Biochemist: The target is a DUF4336 domain-containing protein from Alphaproteobacteria: MASEAPLLTPLAEDIWIVDGPTIDFYRIPFPTRMTVIRLANGELFLHSPINWTPELAAALEELGPIRHLVSPNWIHYAYIGDWAARYPEATSWASPGVRARAESRNVKITFDRDLAEAPAPEWAKDLDQLIVEGSKVHTEVVFFHKKSRTLVLTDLIENMHAKDLPLWVRPFAWVAGILAPHGKMPLDIWMSFTGGRDKLRNALARMLDWHPKIVVLAHGDILRENAPQRLREGFRRLKPCAHSH

The starting minibinder is: RRRGFSSESDFLLFIVVRFLFSLFLLFYKRNSDGSDESDRKFDRLLRAYFDFFDSFYFYYFYN

Structure prediction before any mutation:
């Protein structure tokens, strides 16, 4: 099954997802999803890379040269070092806080460049981006693939399929707000935005102004049908501005 | 290849602890008096939680 399964799932032209690990990892409800974008110049942009395998590498190398390895938040850096070692011509990009986290864990990852407010010239034609601020611990850079109108999130929304969880876990997952099809910001990440919710509102307004057709999440079902409304639903813990609710 | 979690039960317990501690944080904040000391205590609890949570992510992805 693993050797026969298609590795790359196309979302639209020049954008794919790679869902998480093999069957041995599938029973774990926390697989990370990688997003692959082929830029206009033919270079590959790898968002939140998963574990490198020869089969995955061969599939990617058929699409184009691997040039950008992107850690979108302080948690999603685990595999960057292995990919960077294997692809010395690739640039590794650090989100805010990820260098400090890697150092605190004695992880030997050399990030070549930092993600900024503005998209790097290397992908500005293809992607927009935004640094989502307001959290005491969780800074995430979100990306928007202009051609396909795909918003790429990591952990700001979780949308876990209930049947991937044991029955006794499901009430807890429901309270946390992470069950598909109406998953939202997980409660723990939401609490980290205490005192910074106006910045989160501004970020949401910016993401909605991109008019996404697809919203990719690192965990659970991606949002395709009625994506702008589903995105608003994902952020429904936010209240209206201070003058109303 | 190295396994992340050693057993399904340990990982499922982590999920439950994640949500129960999130509810504790919510309850703590709702009952806070809004003082600087209360806010600093909330911040310490939040950071300790995310250090613990990150340890599971690091262990899962690196080991």
């Amino acid at each position: 099954m693993a050797s026969e399964a298609p590795l790359l799932t196309p979302l639209a032209e020049d954008i794919w997802i790679v869902d998480g690990p093999t069957i041995d990892f599938y029973r774990i409800p926390f697989p990370t999803r990688m997003t692959v974008i082929r830029l206009a110049n033919g270079e590959l942009f790898l968002h939140s890379p998963i574990n490198w395998t020869p089969e995955l590498a061969a599939a990617l190398e058929e699409l184009g040269p691997i040039r950008h390895l992107v850690s979108p938040n302080w948690i999603h850096y685990a595999y960057i070092g292995d990919w960077a070692a294997r692809y010395p011509e690739a640039t590794s990009w650090a989100s805010p806080g990820v260098r400090a986290r890697a150092e605190s864990r004695n992880v030997k990852i050399t990030f070549d460049r930092d993600l900024a407010e503005a998209p790097a010239p290397e992908w500005a034609k293809d992607l927009d981006q935004l640094i989502v601020e307001g959290s005491k611990v969780h800074t995430e850079v979100v990306f928007f693939h202009k051609k396909s109108r795909t918003l790429v999130l990591t952990d700001l929304i979780e949308n876990m399929h209930a049947k991937d969880l044991p029955l006794w876990v499901r009430p807890f997952a429901w309270v946390a707000g992470i069950l598909a099809p109406h998953g939202k910001m997980p409660l723990d990440i939401w609490m980290s935005f205490t005192g910074g919710r106006d910045k989160l509102r501004n970020a949401l307004a910016r993401m909605l102004d991109w008019h996404p057709k697809i919203v990719v999440l690192a965990h659970g079902d991606i949002l395709r049908e009625n994506a702008p409304q589903r995105l608003r639903e994902g952020f429904r813990r936010l209240k209206p501005c201070a003058h109303s609710h | 290849r190295r396994r992340g979690f050693s057993s399904e039960s340990d990982f499922l317990l982590f999920i439950v602890v994640r949500f129960l501690f999130s509810l504790f944080l919510l309850f703590y904040k709702r009952n806070s008096d809004g003082s600087d000391e209360s806010d600093r205590k909330f911040d310490r609890l939040l950071r300790a939680y995310f250090d613990f949570f990150d340890s599971f992510y690091f262990y899962y992805f690196y080991n």

Structural biologist: All structures and effects here are computed predictions, not measurements.

Biochemist: What does R3→P/L26→Y do to the binder?

Structural biologist: It is predicted to boost binding and becomes the parent sequence. The starting design has no reliable placement to compare with, but Y26 in the first helix now lies against target L187 and M191, while P3, in a loop, makes no consistent contact. Either edit could be responsible.

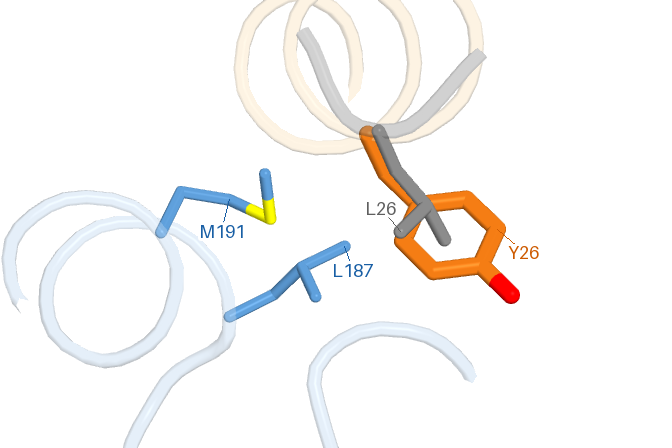
L26→Y is shown beside target L187 and M191, with the old side chain gray, the new one orange and target residues blue. Throughout, dashed lines are the polar contacts of just the one model drawn; the description keeps to bonds found in a majority of the models.

Biochemist: And F58→Q, in the second helix?

Structural biologist: Predicted affinity increases, so the edit stays. Phenylalanine touches target V107, whereas glutamine rests on target Y77 and hydrogen-bonds to the I75 backbone. Binder D54 and F61 also gain contacts, so the benefit may depend on the neighbours.

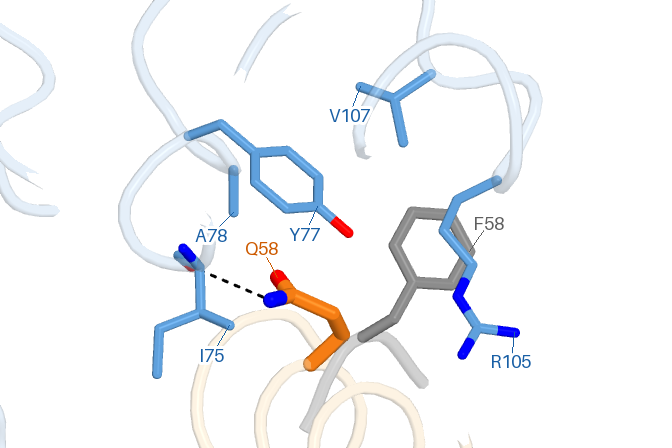
F58→Q is shown with target I75, Y77, A78, R105 and V107.

Biochemist: What about Y57→R next door?

Structural biologist: That is expected to be a weaker binder, and Y57 remains. Tyrosine fits against target I75, H76 and H219, hydrogen-bonding to both histidines. Arginine only grazes I75, and binder F11, F53 and F61 lose contacts too.

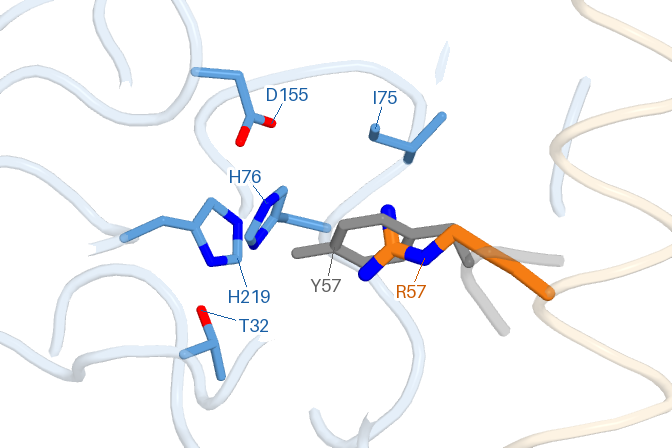
Y57→R is shown among target T32, I75, H76, D155 and H219.

Biochemist: How does D51→Q fare?

Structural biologist: The predicted effect is negative, so it is dropped. A salt bridge from the second helix to target R101 becomes a hydrogen bond, and a backbone hydrogen bond to target R105 disappears. These arginines probably prefer a negatively charged partner.

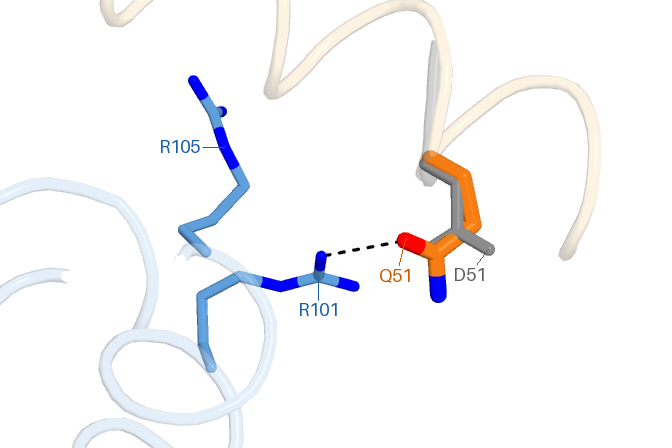
D51→Q is shown beside target R101 and R105.

Biochemist: Moving to the first helix, what about L12→N/I15→L?

Structural biologist: The pair is predicted to be beneficial and is carried forward. Where L12 touches only target V169, N12 also reaches P166 and W168. Position 15 keeps target F30 but leaves A173. The broader fit of asparagine may help, though neither edit is tested alone.

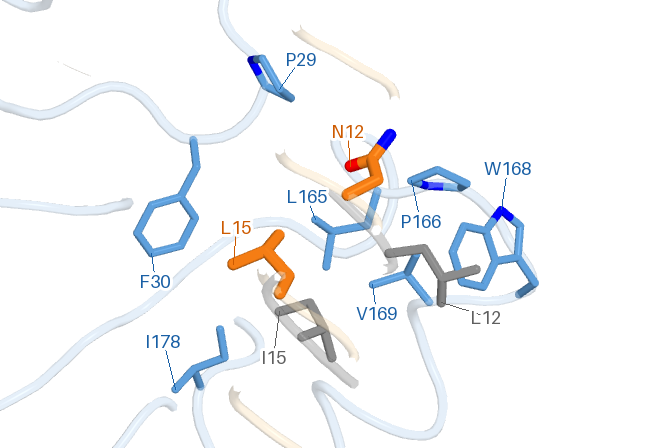
L12→N/I15→L is shown with target residues including F30, P166, W168 and V169.

Biochemist: What happens with D54→S?

Structural biologist: Predicted affinity decreases, and the parent sequence stands. Aspartate forms salt bridges with target R101 and R105, hydrogen-bonds to Y77 and touches I75. Serine offers just a hydrogen bond to R101. New hydrogen bonds from binder D51 and S55 apparently cannot replace the lost charge.

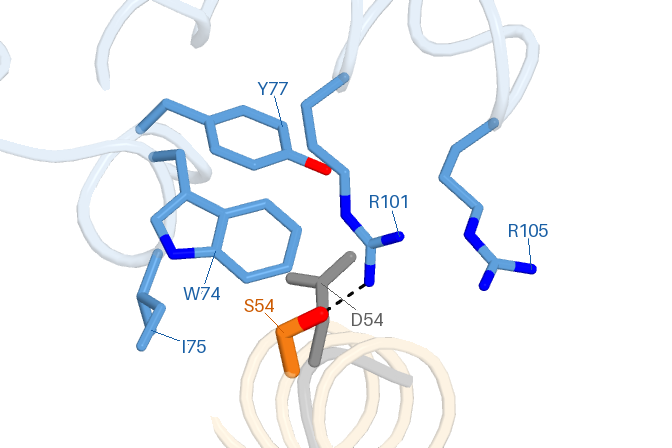
D54→S is shown with target W74, I75, Y77, R101 and R105.

Biochemist: And Y57→R on the current parent sequence?

Structural biologist: It is again predicted to diminish binding and is set aside. Arginine does lie against target I75, but lacks tyrosine's hydrogen bonds to target H76 and H219.

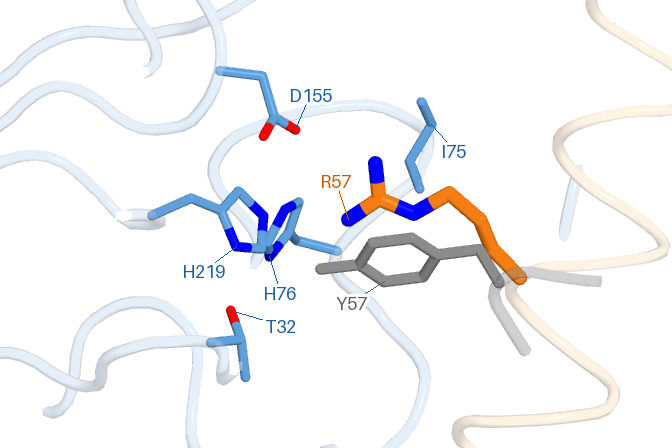
Y57→R is shown near target T32, I75, H76, D155 and H219.

Biochemist: What does F19→G do in the first helix?

Structural biologist: The predicted effect is positive, and G19 is kept. Phenylalanine contacts target F172, A173, A176 and I178, while glycine merely brushes F172 and V175. Those contacts don't explain a gain, and glycine usually destabilizes helices. Perhaps removing the ring lets the helix settle differently: binder L15 shifts from target F30 to L165, and binder R18 reaches target P186.

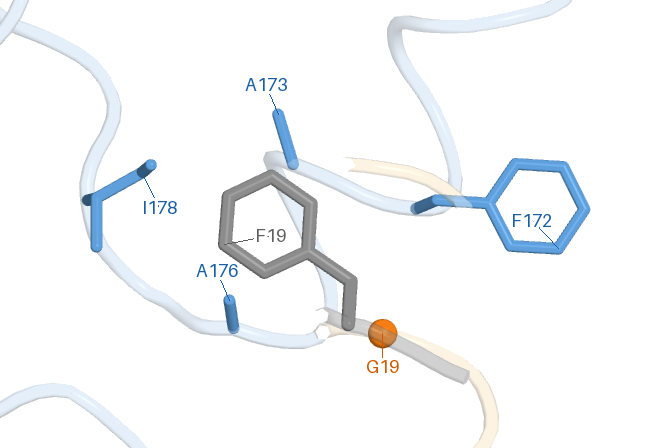
F19→G is shown with target F172, A173, A176 and I178.

Biochemist: With G19 in place, how does Y57→R fare?

Structural biologist: It is predicted to be deleterious, so tyrosine stays. Here arginine retains target I75, hydrogen-bonds to both histidines and adds a salt bridge to target D155, although binder D54 loses contact with target W74 and I75. This suggests that the ring's shape matters beyond its hydrogen bonds.

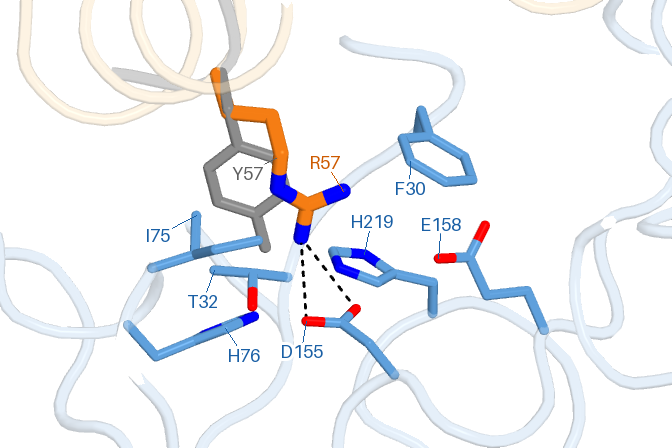
Y57→R is shown with target residues including I75, H76, D155 and H219.

Biochemist: What about the combination S55→D/Y57→R?

Structural biologist: This variant is expected to be a weaker binder and is not adopted. S55 hardly reaches target R105, whereas D55 forms a salt bridge with it. R57 pairs with target D155 and E158 but abandons the histidines. Given its earlier results, arginine is the likelier liability.

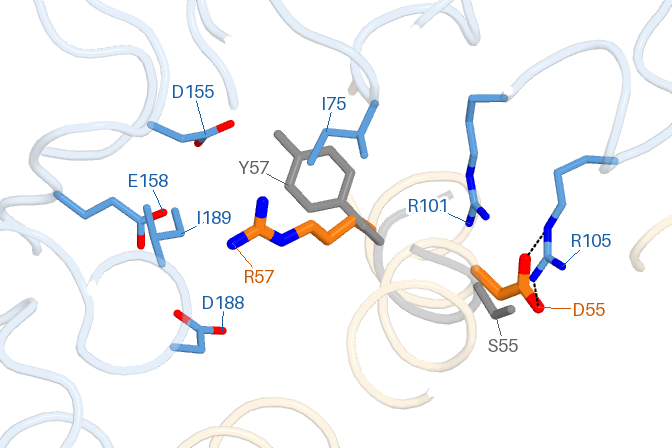
S55→D/Y57→R is shown with target residues including I75, R101, R105, D155 and E158.

Biochemist: And D54→S/S55→D?

Structural biologist: Together they are predicted to boost binding, and both enter the parent sequence. S54 gives up aspartate's salt bridges, but still touches target W74 and hydrogen-bonds to R101. D55 takes over the bridges to target R101 and R105, and binder R47 gains contact with target V137. Since D54→S alone is unfavorable in an earlier parent sequence, the charge can apparently be moved but not simply removed.

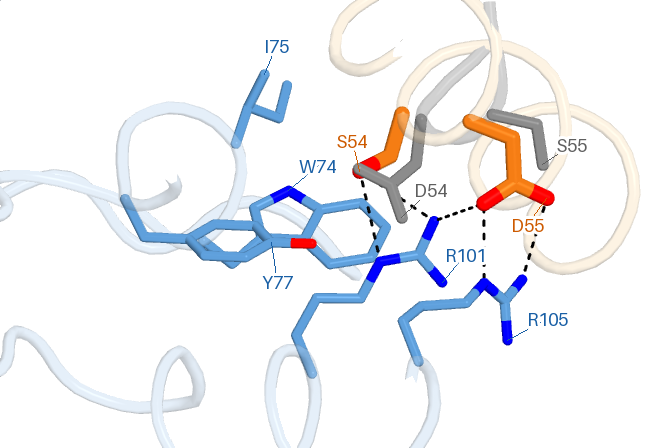
D54→S/S55→D is shown with target W74, I75, Y77, R101 and R105.

Biochemist: What does L25→Y do, late in the first helix?

Structural biologist: Predicted affinity decreases sharply, so L25 stays. Both side chains touch target M191, but with tyrosine, binder K29 loses target T194 and binder F42 loses M191. The larger ring may push its neighbours off this patch.

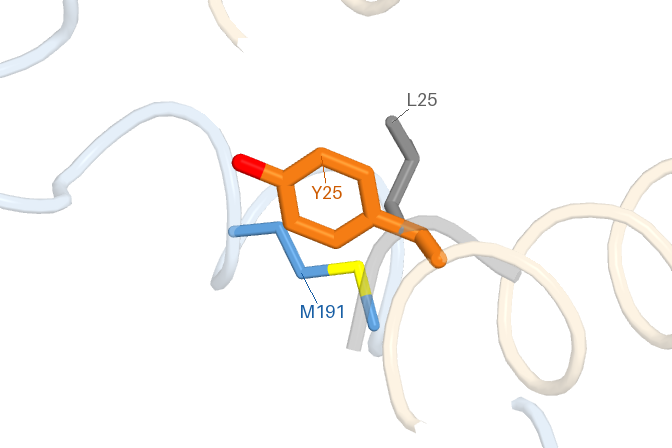
L25→Y is shown beside target M191.

Biochemist: How about L46→F/Q58→Y in the second helix?

Structural biologist: That is expected to be a much weaker binder and is discarded. F46 keeps leucine's contacts with target M191 and S192 but loses K136. Y58 spreads over target Y77, A78 and V107 without glutamine's hydrogen bond. Binder F11, S22 and K29 also lose contacts, so the added bulk may displace the first helix, though the two edits cannot be separated.

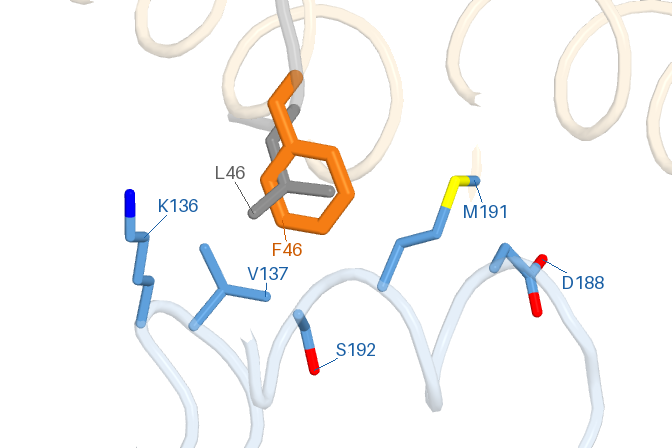
L46→F is shown with target K136, V137, D188, M191 and S192.

Biochemist: And F11→V/L20→I in the first helix?

Structural biologist: The predicted effect is negative, and neither is kept. F11 spans target F30 and M160, while the smaller valine meets P29 instead. Position 20 touches target F172 either way. Losing the ring may be the cost, but both new residues are also beta-branched, which suits helices less well.

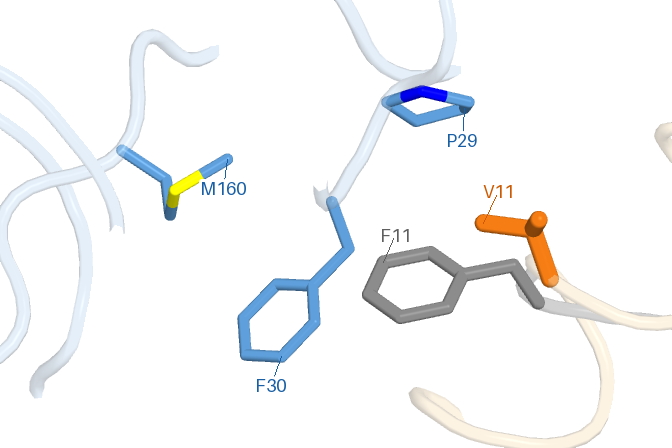
F11→V is shown with target P29, F30 and M160.

Biochemist: What comes of L20→W/F50→V?

Structural biologist: It is predicted to diminish binding greatly, leaving the parent sequence unchanged. In the second helix, F50 nestles among target W74, V137, D188, I189 and S192, and valine reaches only W74 and V137. W20, despite its size, has less contact with target F172 than leucine does. An underfilled pocket at 50 is a plausible cause, but W20 may contribute.

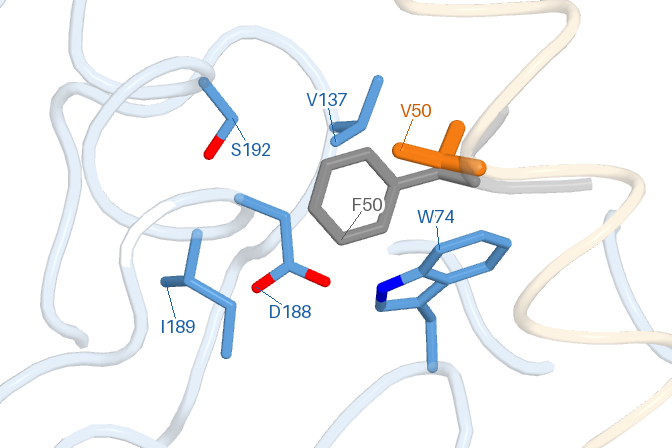
F50→V is shown among target W74, V137, D188, I189 and S192.

Biochemist: What about the reversal Q58→F?

Structural biologist: It is predicted to be neutral, so Q58 remains. Phenylalanine loses the hydrogen bond to the target I75 backbone, but covers Y77, A78 and V107, more than it reaches in the early design. That wider contact may explain why glutamine's advantage does not hold here.

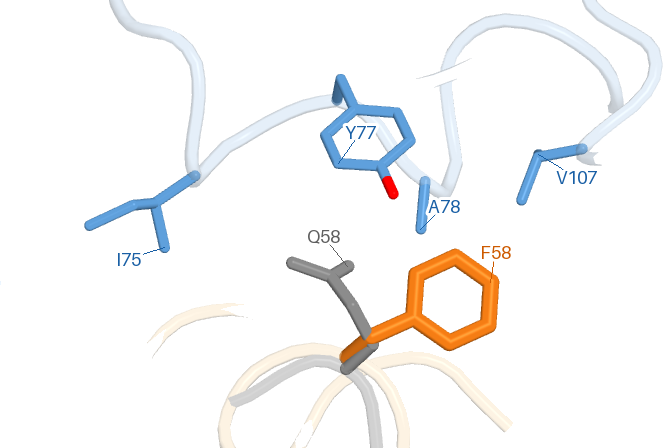
Q58→F is shown with target I75, Y77, A78 and V107.

Biochemist: And V16→M in the first helix?

Structural biologist: Predicted affinity is about the same, and V16 is retained. Both hydrophobic side chains lie against target W168 and F172, and the longer one finds no new partner.

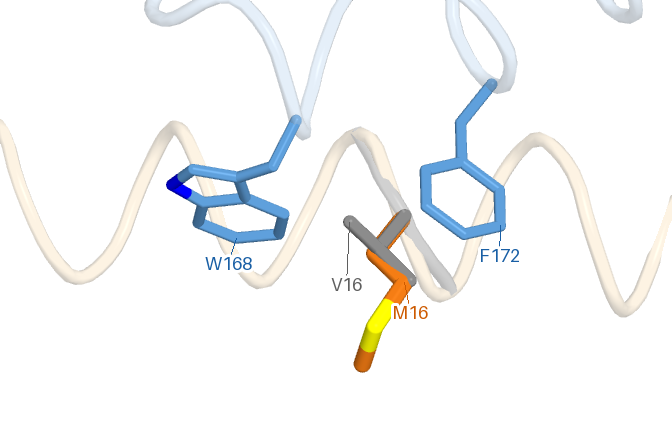
V16→M is shown beside target W168 and F172.

Biochemist: Which design is best overall?

Structural biologist: The one carrying R3→P/N12's parent edit L12→N/I15→L/F19→G/L26→Y/D54→S/S55→D/F58→Q, which is expected to be a far stronger binder than the start and has a confidently predicted interface. Its sequence is: RRPGFSSESDFNLFLVVRGLFSLFLYFYKRNSDGSDESDRKFDRLLRAYFDFFSDFYQYYFYN

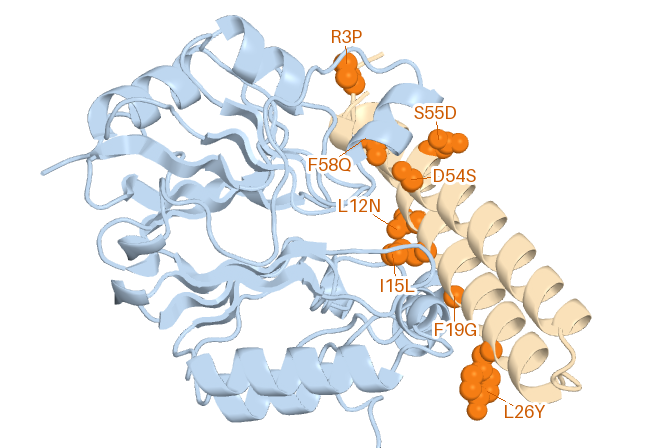
The whole final complex is shown with the target pale blue, the binder pale orange and side chains that differ from the start as orange spheres.

Biochemist: So what does this target want from a binder?

Structural biologist: On the binder's second helix, the predictions favor tyrosine at 57 against target H76 and H219, and acidic residues facing target R101 and R105: aspartate at 51, and preferably aspartate at 55 beside serine at 54. Position 58 accepts glutamine or phenylalanine in the final setting. Paired edits suggest, less directly, keeping phenylalanine at 50 to fill its pocket and leucine at 46.

On the first helix, they favor leucine at 25 against target M191, glycine over phenylalanine at 19, valine or methionine at 16 against target W168 and F172, and probably phenylalanine at 11. N12, L15 and Y26 also contact the target, though each arrives with another edit. The modelled salt bridges from binder R18 to target E158 and D188, and from binder D43 to target K136, remain untested.

The predictions argue against arginine at 57, even when it adds salt bridges, and against removing negative charge near the target's arginine pair. They also disfavor extra bulk beside target M191 and, more tentatively, shrinking the binder's aromatic residues at 11 and 50.